User: How can a small helical binder hold a site that mixes greasy side chains with exposed loop backbone and arginines? The target is an SRPBCC family protein from Amycolatopsis.

Target: MTEAQPGVLLDEHVGLVHAPFDRVSDAVLTIRTGTLAGTDVPLILSGQVGQTVVITGGPARFTATVSGAPLTLEMDPAAGWVQAKGQWWWCGRLEVREDPAGTRLVRRTYNLAGGLSGRLVPFTVGRGHDKRAVDGLHENLAVLGERLSCRTEFLH

Starting binder: MSEREIFEEALKKMEEYKKKKDPKGYFKEIIRLRDALKEYGPDGTLDPVFKKLVEEFVKEFLS

Reply: It has to cover nonpolar surface while giving buried polar groups partners. All structures and outcomes here are model predictions, untested by experiment.

User: What does p.Lys51Phe do to the starting binder, our baseline?

Reply: The predicted effect is strongly negative. In helix 3, both lysine and phenylalanine lie against target Trp88, so the contacts leave the drop unexplained.

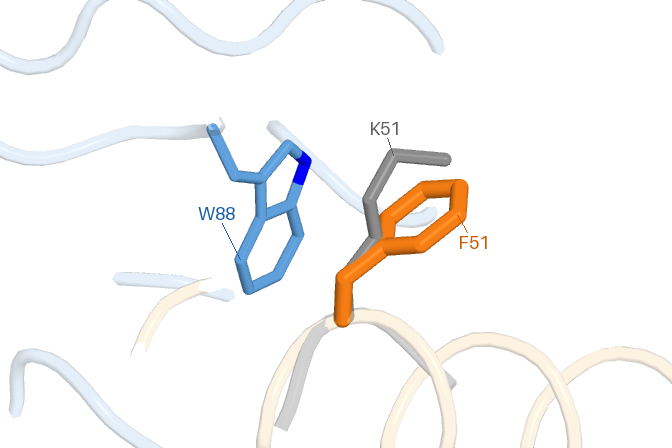
p.Lys51Phe beside target Trp88, with the old side chain gray, the new one orange and target residues blue. Dashes in these pictures mark polar contacts in a single prediction; the text counts only contacts that most of the models share.

User: And p.Arg34His, in helix 2?

Reply: Predicted affinity falls. Histidine keeps the contact and backbone hydrogen bond with target Val125, and removes a positive charge near target Arg132. Relieving that repulsion is apparently not enough.

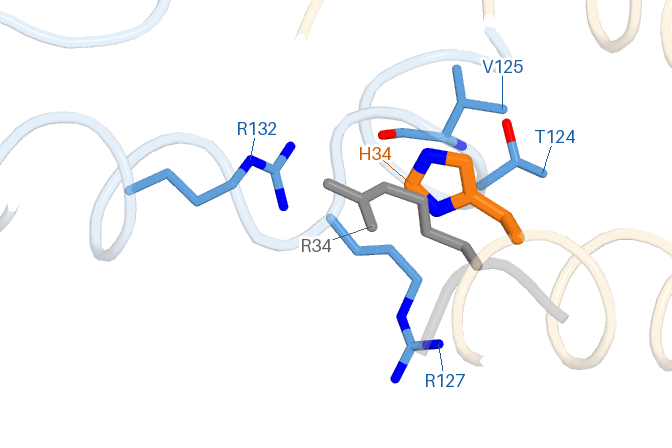
p.Arg34His with target Thr124, Val125, Arg127 and Arg132.

User: What about p.Ile30Ser?

Reply: This mutant is a much poorer predicted binder. Isoleucine covers target Thr124, whereas small, polar serine makes no lasting contact, and binder Ile31 loses target Arg127. Helix 2 probably needs nonpolar bulk here.

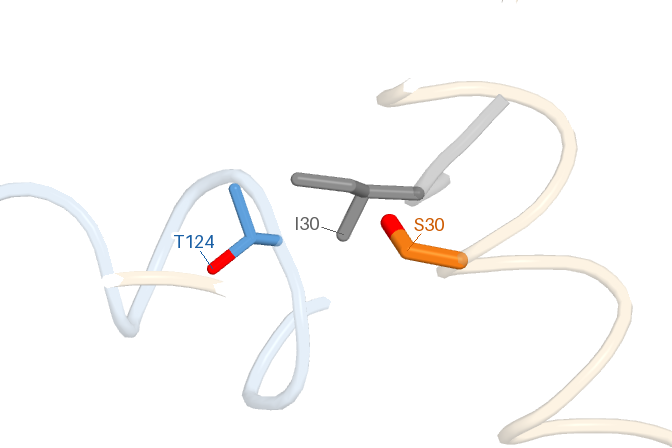
p.Ile30Ser beside target Thr124.

User: How do p.Glu39Lys, p.Pro42Gly and p.Glu56Arg fare together?

Reply: Predicted affinity rises, making this the baseline. Positions 39 and 56 make no steady target contact before or after. In the loop, Pro42 rested against target Gln48 and Val66; glycine instead forms a backbone hydrogen bond with target Gly47. Binder Gly44 and Thr45 gain backbone bonds to target Gln48, though some contacts elsewhere go. Loop flexibility may help, but no swap is isolated.

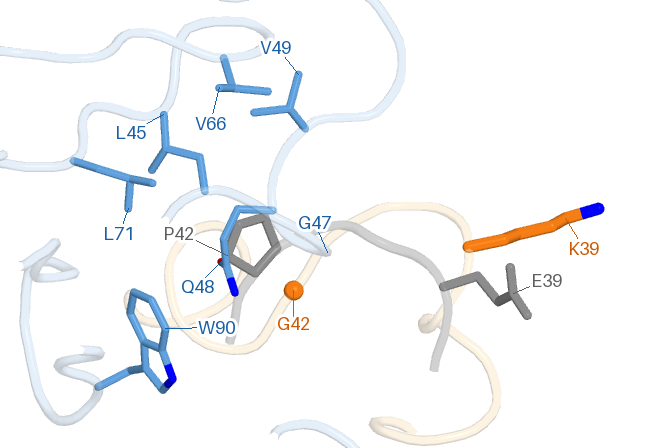
p.Pro42Gly and p.Glu39Lys with target Gly47, Gln48 and Val66.

User: What happens with p.Phe27Tyr, p.Gly42Ala and p.Glu55Gln?

Reply: The combination is computed to be very unfavorable. Tyr27 keeps target Thr124 but loses Leu120. Ala42 touches target Gln48 but gives up the bond to Gly47, while position 55 still only grazes target Ser117. Either loss could matter.

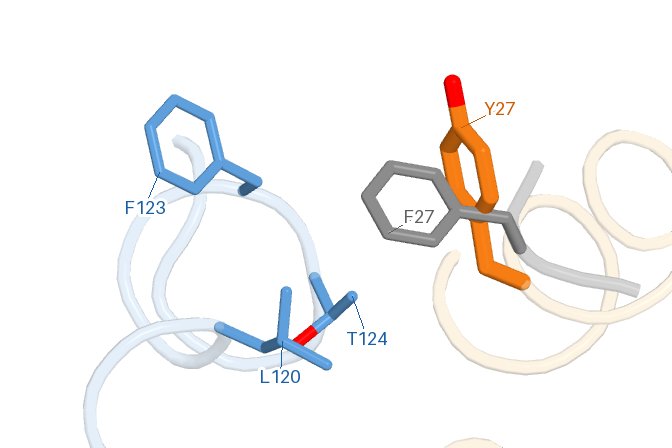
p.Phe27Tyr with target Leu120, Phe123 and Thr124.

User: And p.Gly44Leu, at the start of helix 3?

Reply: Predicted affinity falls sharply. Leucine touches target Gln48 and Trp90, but glycine's backbone bond to Gln48 disappears. A side chain may prevent the close approach that bond needs.

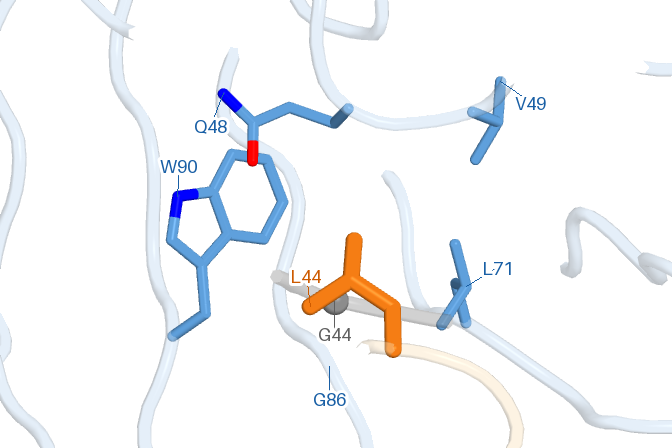
p.Gly44Leu with target Gln48 and Trp90.

User: What about p.Asp43Glu, p.Asp47Asn and p.Phe50Met?

Reply: The predicted effect is strongly negative. Glu43 keeps the salt bridge to target Arg132, and Met50 still meets target Val125. Asp47 had hydrogen bonds to the target backbone from Gln87 through Trp90; asparagine holds none. A carboxylate suits a loop offering backbone NH groups, making this swap the likeliest cause.

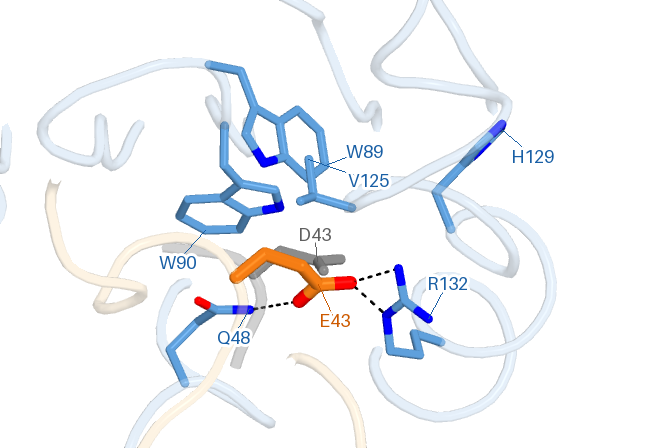
p.Asp43Glu with target Gln48, Trp89, Trp90 and Arg132.

User: How about p.Phe27Ile, p.Ile31Tyr and p.Val54Ser?

Reply: This is a poorer predicted binder. Tyr31 adds hydrogen bonds to target Arg127 and the Phe123 backbone. However, Ile27 loses target Leu120, and Ser54 retains only Trp88 of the target's Trp88, Ser117 and Leu120 patch. Lost nonpolar cover may outweigh the new bonds.

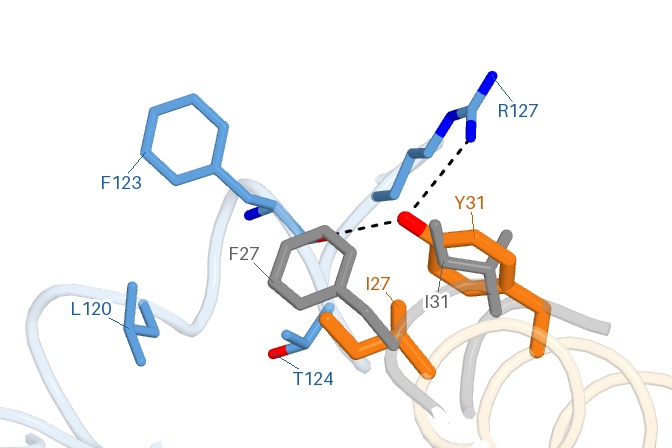
p.Ile31Tyr and p.Phe27Ile with target Leu120, Phe123, Thr124 and Arg127.

User: What does p.Arg34Ala do?

Reply: It is computed to be unfavorable. Arginine lay against target Val125 and Arg132; alanine merely brushes Thr124 and Val125. Binder Asp35 gains a salt bridge to target Arg127, yet, as with histidine, arginine's reach seems worth its awkward charge.

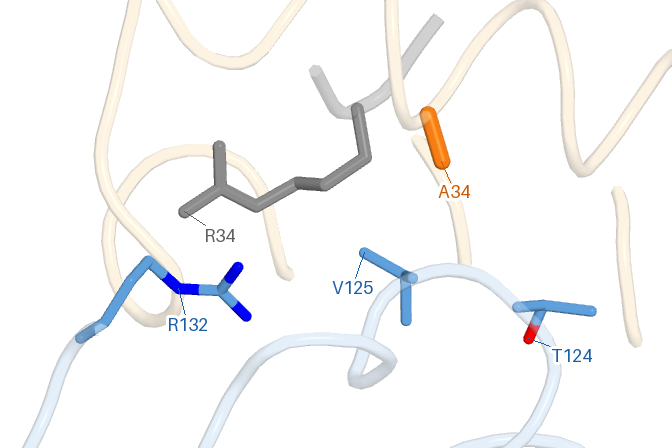
p.Arg34Ala with target Thr124, Val125 and Arg132.

User: And p.Asp43Tyr, in the loop?

Reply: Predicted affinity falls a long way. Tyrosine adds contacts with target Gly126 and His129 and bonds to nearby backbone, but forfeits the Arg132 salt bridge. Binder Gly44 also loses its bond to target Gln48. Both charge and compactness may count.

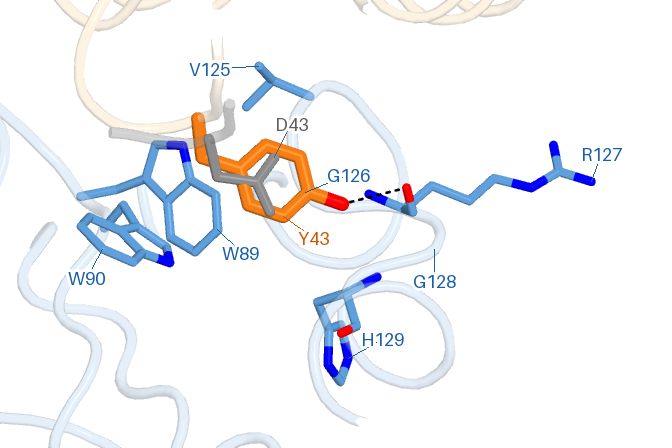
p.Asp43Tyr with target Trp89, Trp90, Gly126, Arg127 and His129.

User: What follows from p.Phe27Leu, p.Asp47Asn and p.Phe57Tyr?

Reply: A much poorer predicted binder, sitting in a shifted pose. Tyr57 keeps target Leu120, Leu27 loses it, and Asn47 again lets go of the target's tryptophan loop. That repetition points toward Asp47 without isolating it.

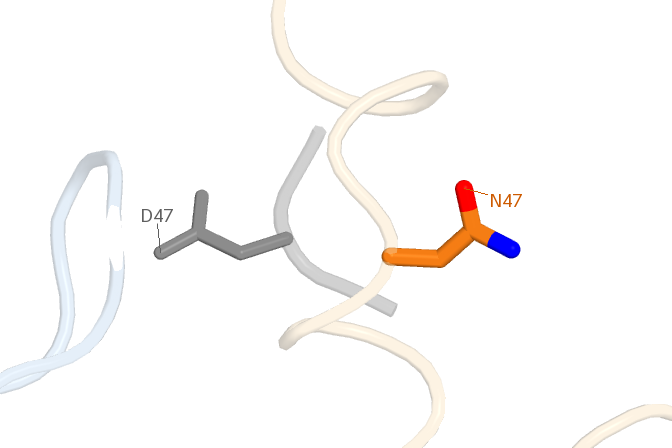
p.Asp47Asn, with the old binder overlaid on the new pose and no target residue near enough to draw.

User: And p.Phe27Leu with p.Ile31Ala and p.Arg34Lys?

Reply: The predicted effect is strongly negative. Leu27 and Ala31 keep their target partners, while Lys34 loses contact with target Arg132 but remains near its charge. Binder Gly44 and Thr45 lose their bonds to target Gln48. Smaller side chains on helix 2 may unsettle the whole fit.

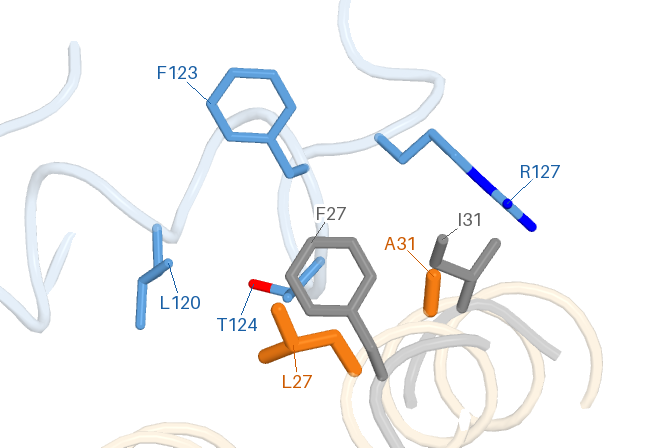
p.Ile31Ala and p.Phe27Leu with target Leu120, Phe123, Thr124 and Arg127.

User: What about p.Phe27Tyr, p.Ile30Val and p.Phe50Leu?

Reply: Predicted affinity drops steeply, and the binder cannot be placed reliably. The original residues together covered target Leu120, Thr124 and Val125, but their replacements' contacts cannot be read.

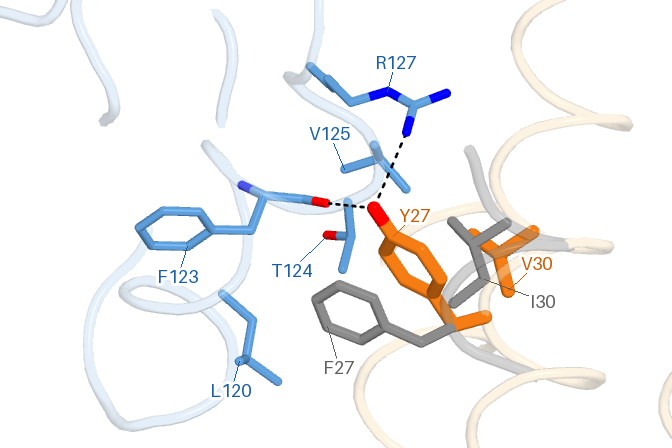
p.Phe27Tyr and p.Ile30Val with target Leu120, Thr124 and Val125.

User: How do p.Asp43Glu, p.Asp47Gln and p.Val58Leu fare?

Reply: They are computed to be very unfavorable. Glu43 retains the salt bridge, and Leu58 adds target Leu120. Gln47 keeps backbone bonds to target Trp88 through Trp90 but loses Gln87. A longer, neutral amide may fit that loop less well, though the other swaps could contribute.

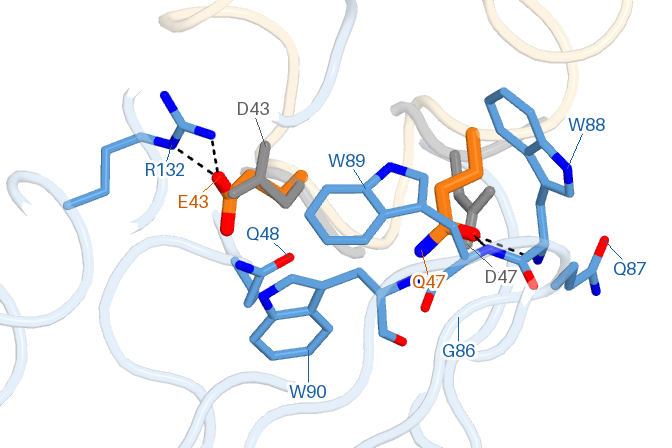
p.Asp47Gln and p.Asp43Glu with target Gln87, Trp88, Trp89, Trp90 and Arg132.

User: And p.Gly44Met?

Reply: Predicted affinity falls sharply. Methionine reaches target Gln48, Leu71 and Trp90 but, like leucine, sacrifices the backbone bond to Gln48. Even a flexible side chain seems too bulky.

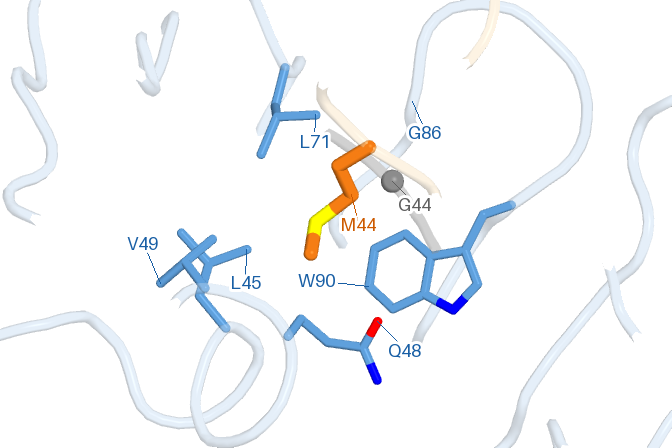
p.Gly44Met with target Gln48, Leu71 and Trp90.

User: What does p.Pro48Ala do?

Reply: The predicted effect is positive, and this mutant becomes the baseline. Alanine touches target Gln87 as proline did, and binder Thr45 regains target Ala69. Restoring a backbone NH may let helix 3 settle more comfortably.

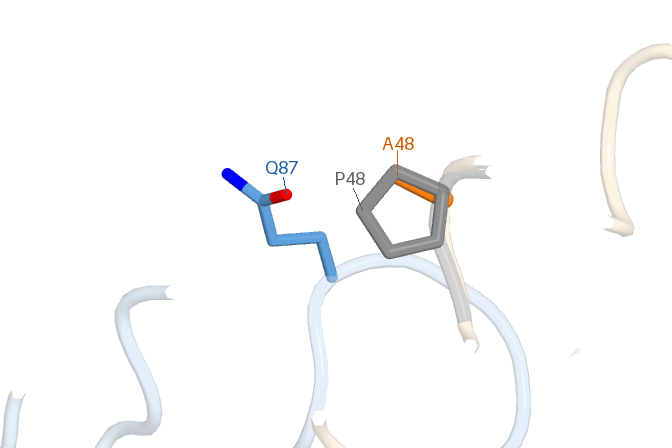
p.Pro48Ala beside target Gln87.

User: And p.Val58Ile, later in that helix?

Reply: Predicted affinity falls. Isoleucine keeps target Leu116 and Ser117 and adds Leu120, but binder Thr45 loses target Ala69 and binder Asp47 loses some contact with target Trp89. Extra bulk may nudge the helix's other end away.

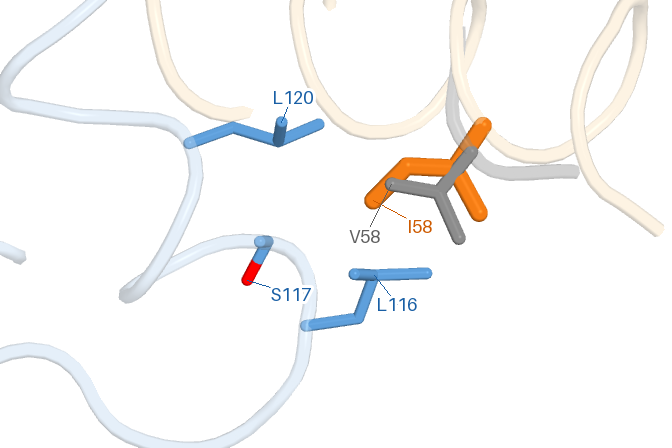
p.Val58Ile with target Leu116, Ser117 and Leu120.

User: What about p.Lys38Leu, p.Thr45Val and p.Phe50Tyr?

Reply: The result is a much poorer predicted binder. Lys38 only skimmed target Val49, whereas leucine meets Arg132. Tyr50 adds target Trp88, but Val45 loses target Ala69 and Leu71. Binder Ile30 also leaves target Thr124, as in many poorer mutants.

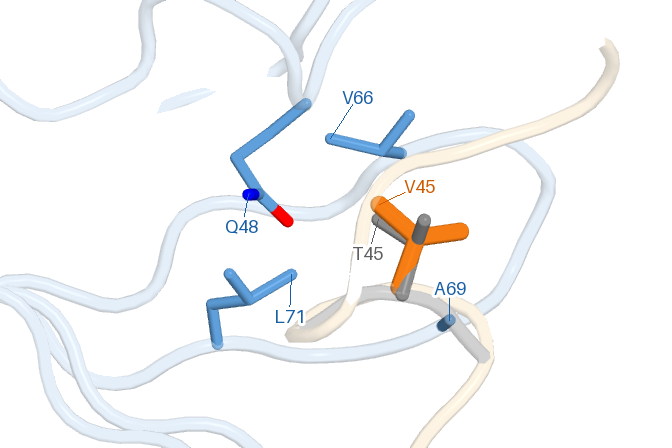
p.Thr45Val with target Gln48, Val66, Ala69 and Leu71.

User: And p.Thr45Val alone?

Reply: It is computed to be unfavorable, though less so than the trio. Valine keeps target Val66 and the backbone bond to Gln48, but again loses Ala69 and Leu71. Since the side chains are similar in shape, threonine's hydroxyl may help position this turn.

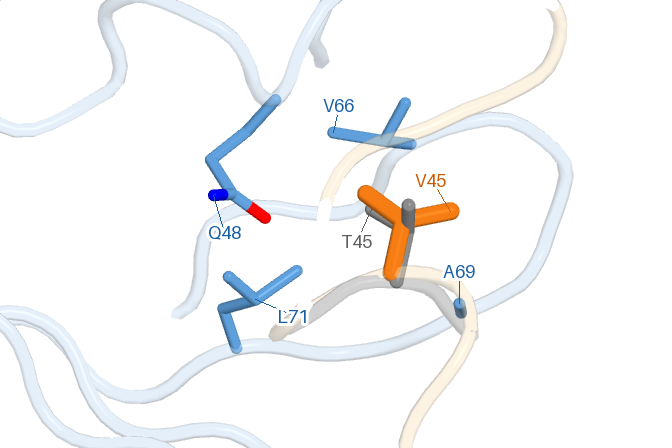
p.Thr45Val on its own with target Gln48, Val66, Ala69 and Leu71.

User: Which design comes out best?

Reply: The one carrying p.Glu39Lys, p.Pro42Gly, p.Glu56Arg and p.Pro48Ala. It is a much better predicted binder than the start, with a confidently modelled interface.

Final binder: MSEREIFEEALKKMEEYKKKKDPKGYFKEIIRLRDALKKYGGDGTLDAVFKKLVERFVKEFLS

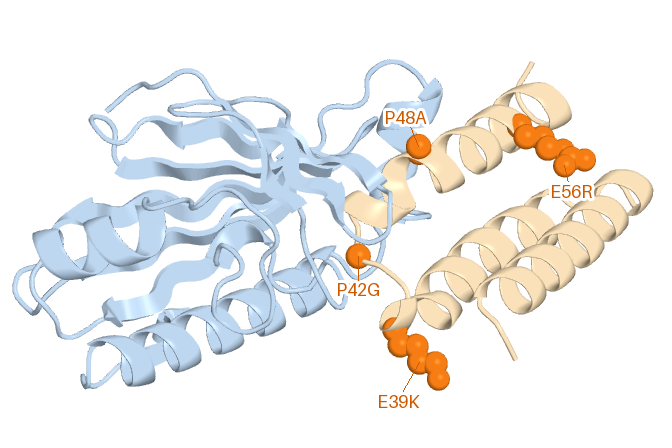
The final complex, with the target pale blue, the binder pale orange and changed side chains as orange spheres.

User: So what does this target want?

Reply: The predictions favor a compact polar anchor beside a nonpolar face. In the binder's anchor, Asp43 pairs with target Arg132, Gly44 and Thr45 bond through their backbone to target Gln48, and Asp47 grips the target backbone from Gln87 to Trp90. Alanine is favored over proline at 48. Gly42, Asp47 and Phe27 are supported only by combined swaps.

On the binder's face, the predictions favor nonpolar Phe27, Ile30, Ile31 and Phe50 over target Thr124 and its neighbors, with Val54, Phe57 and Val58 along target Leu116, Ser117 and Leu120. The long, charged Arg34 and Lys51 suit target Val125 and Trp88, respectively.

They disfavor bulk at binder position 44, aromatic rings at 43 or 51, serine at 30, shorter side chains at 34, valine at 45 and isoleucine at 58. Added contacts are not expected to pay when they disturb the anchor.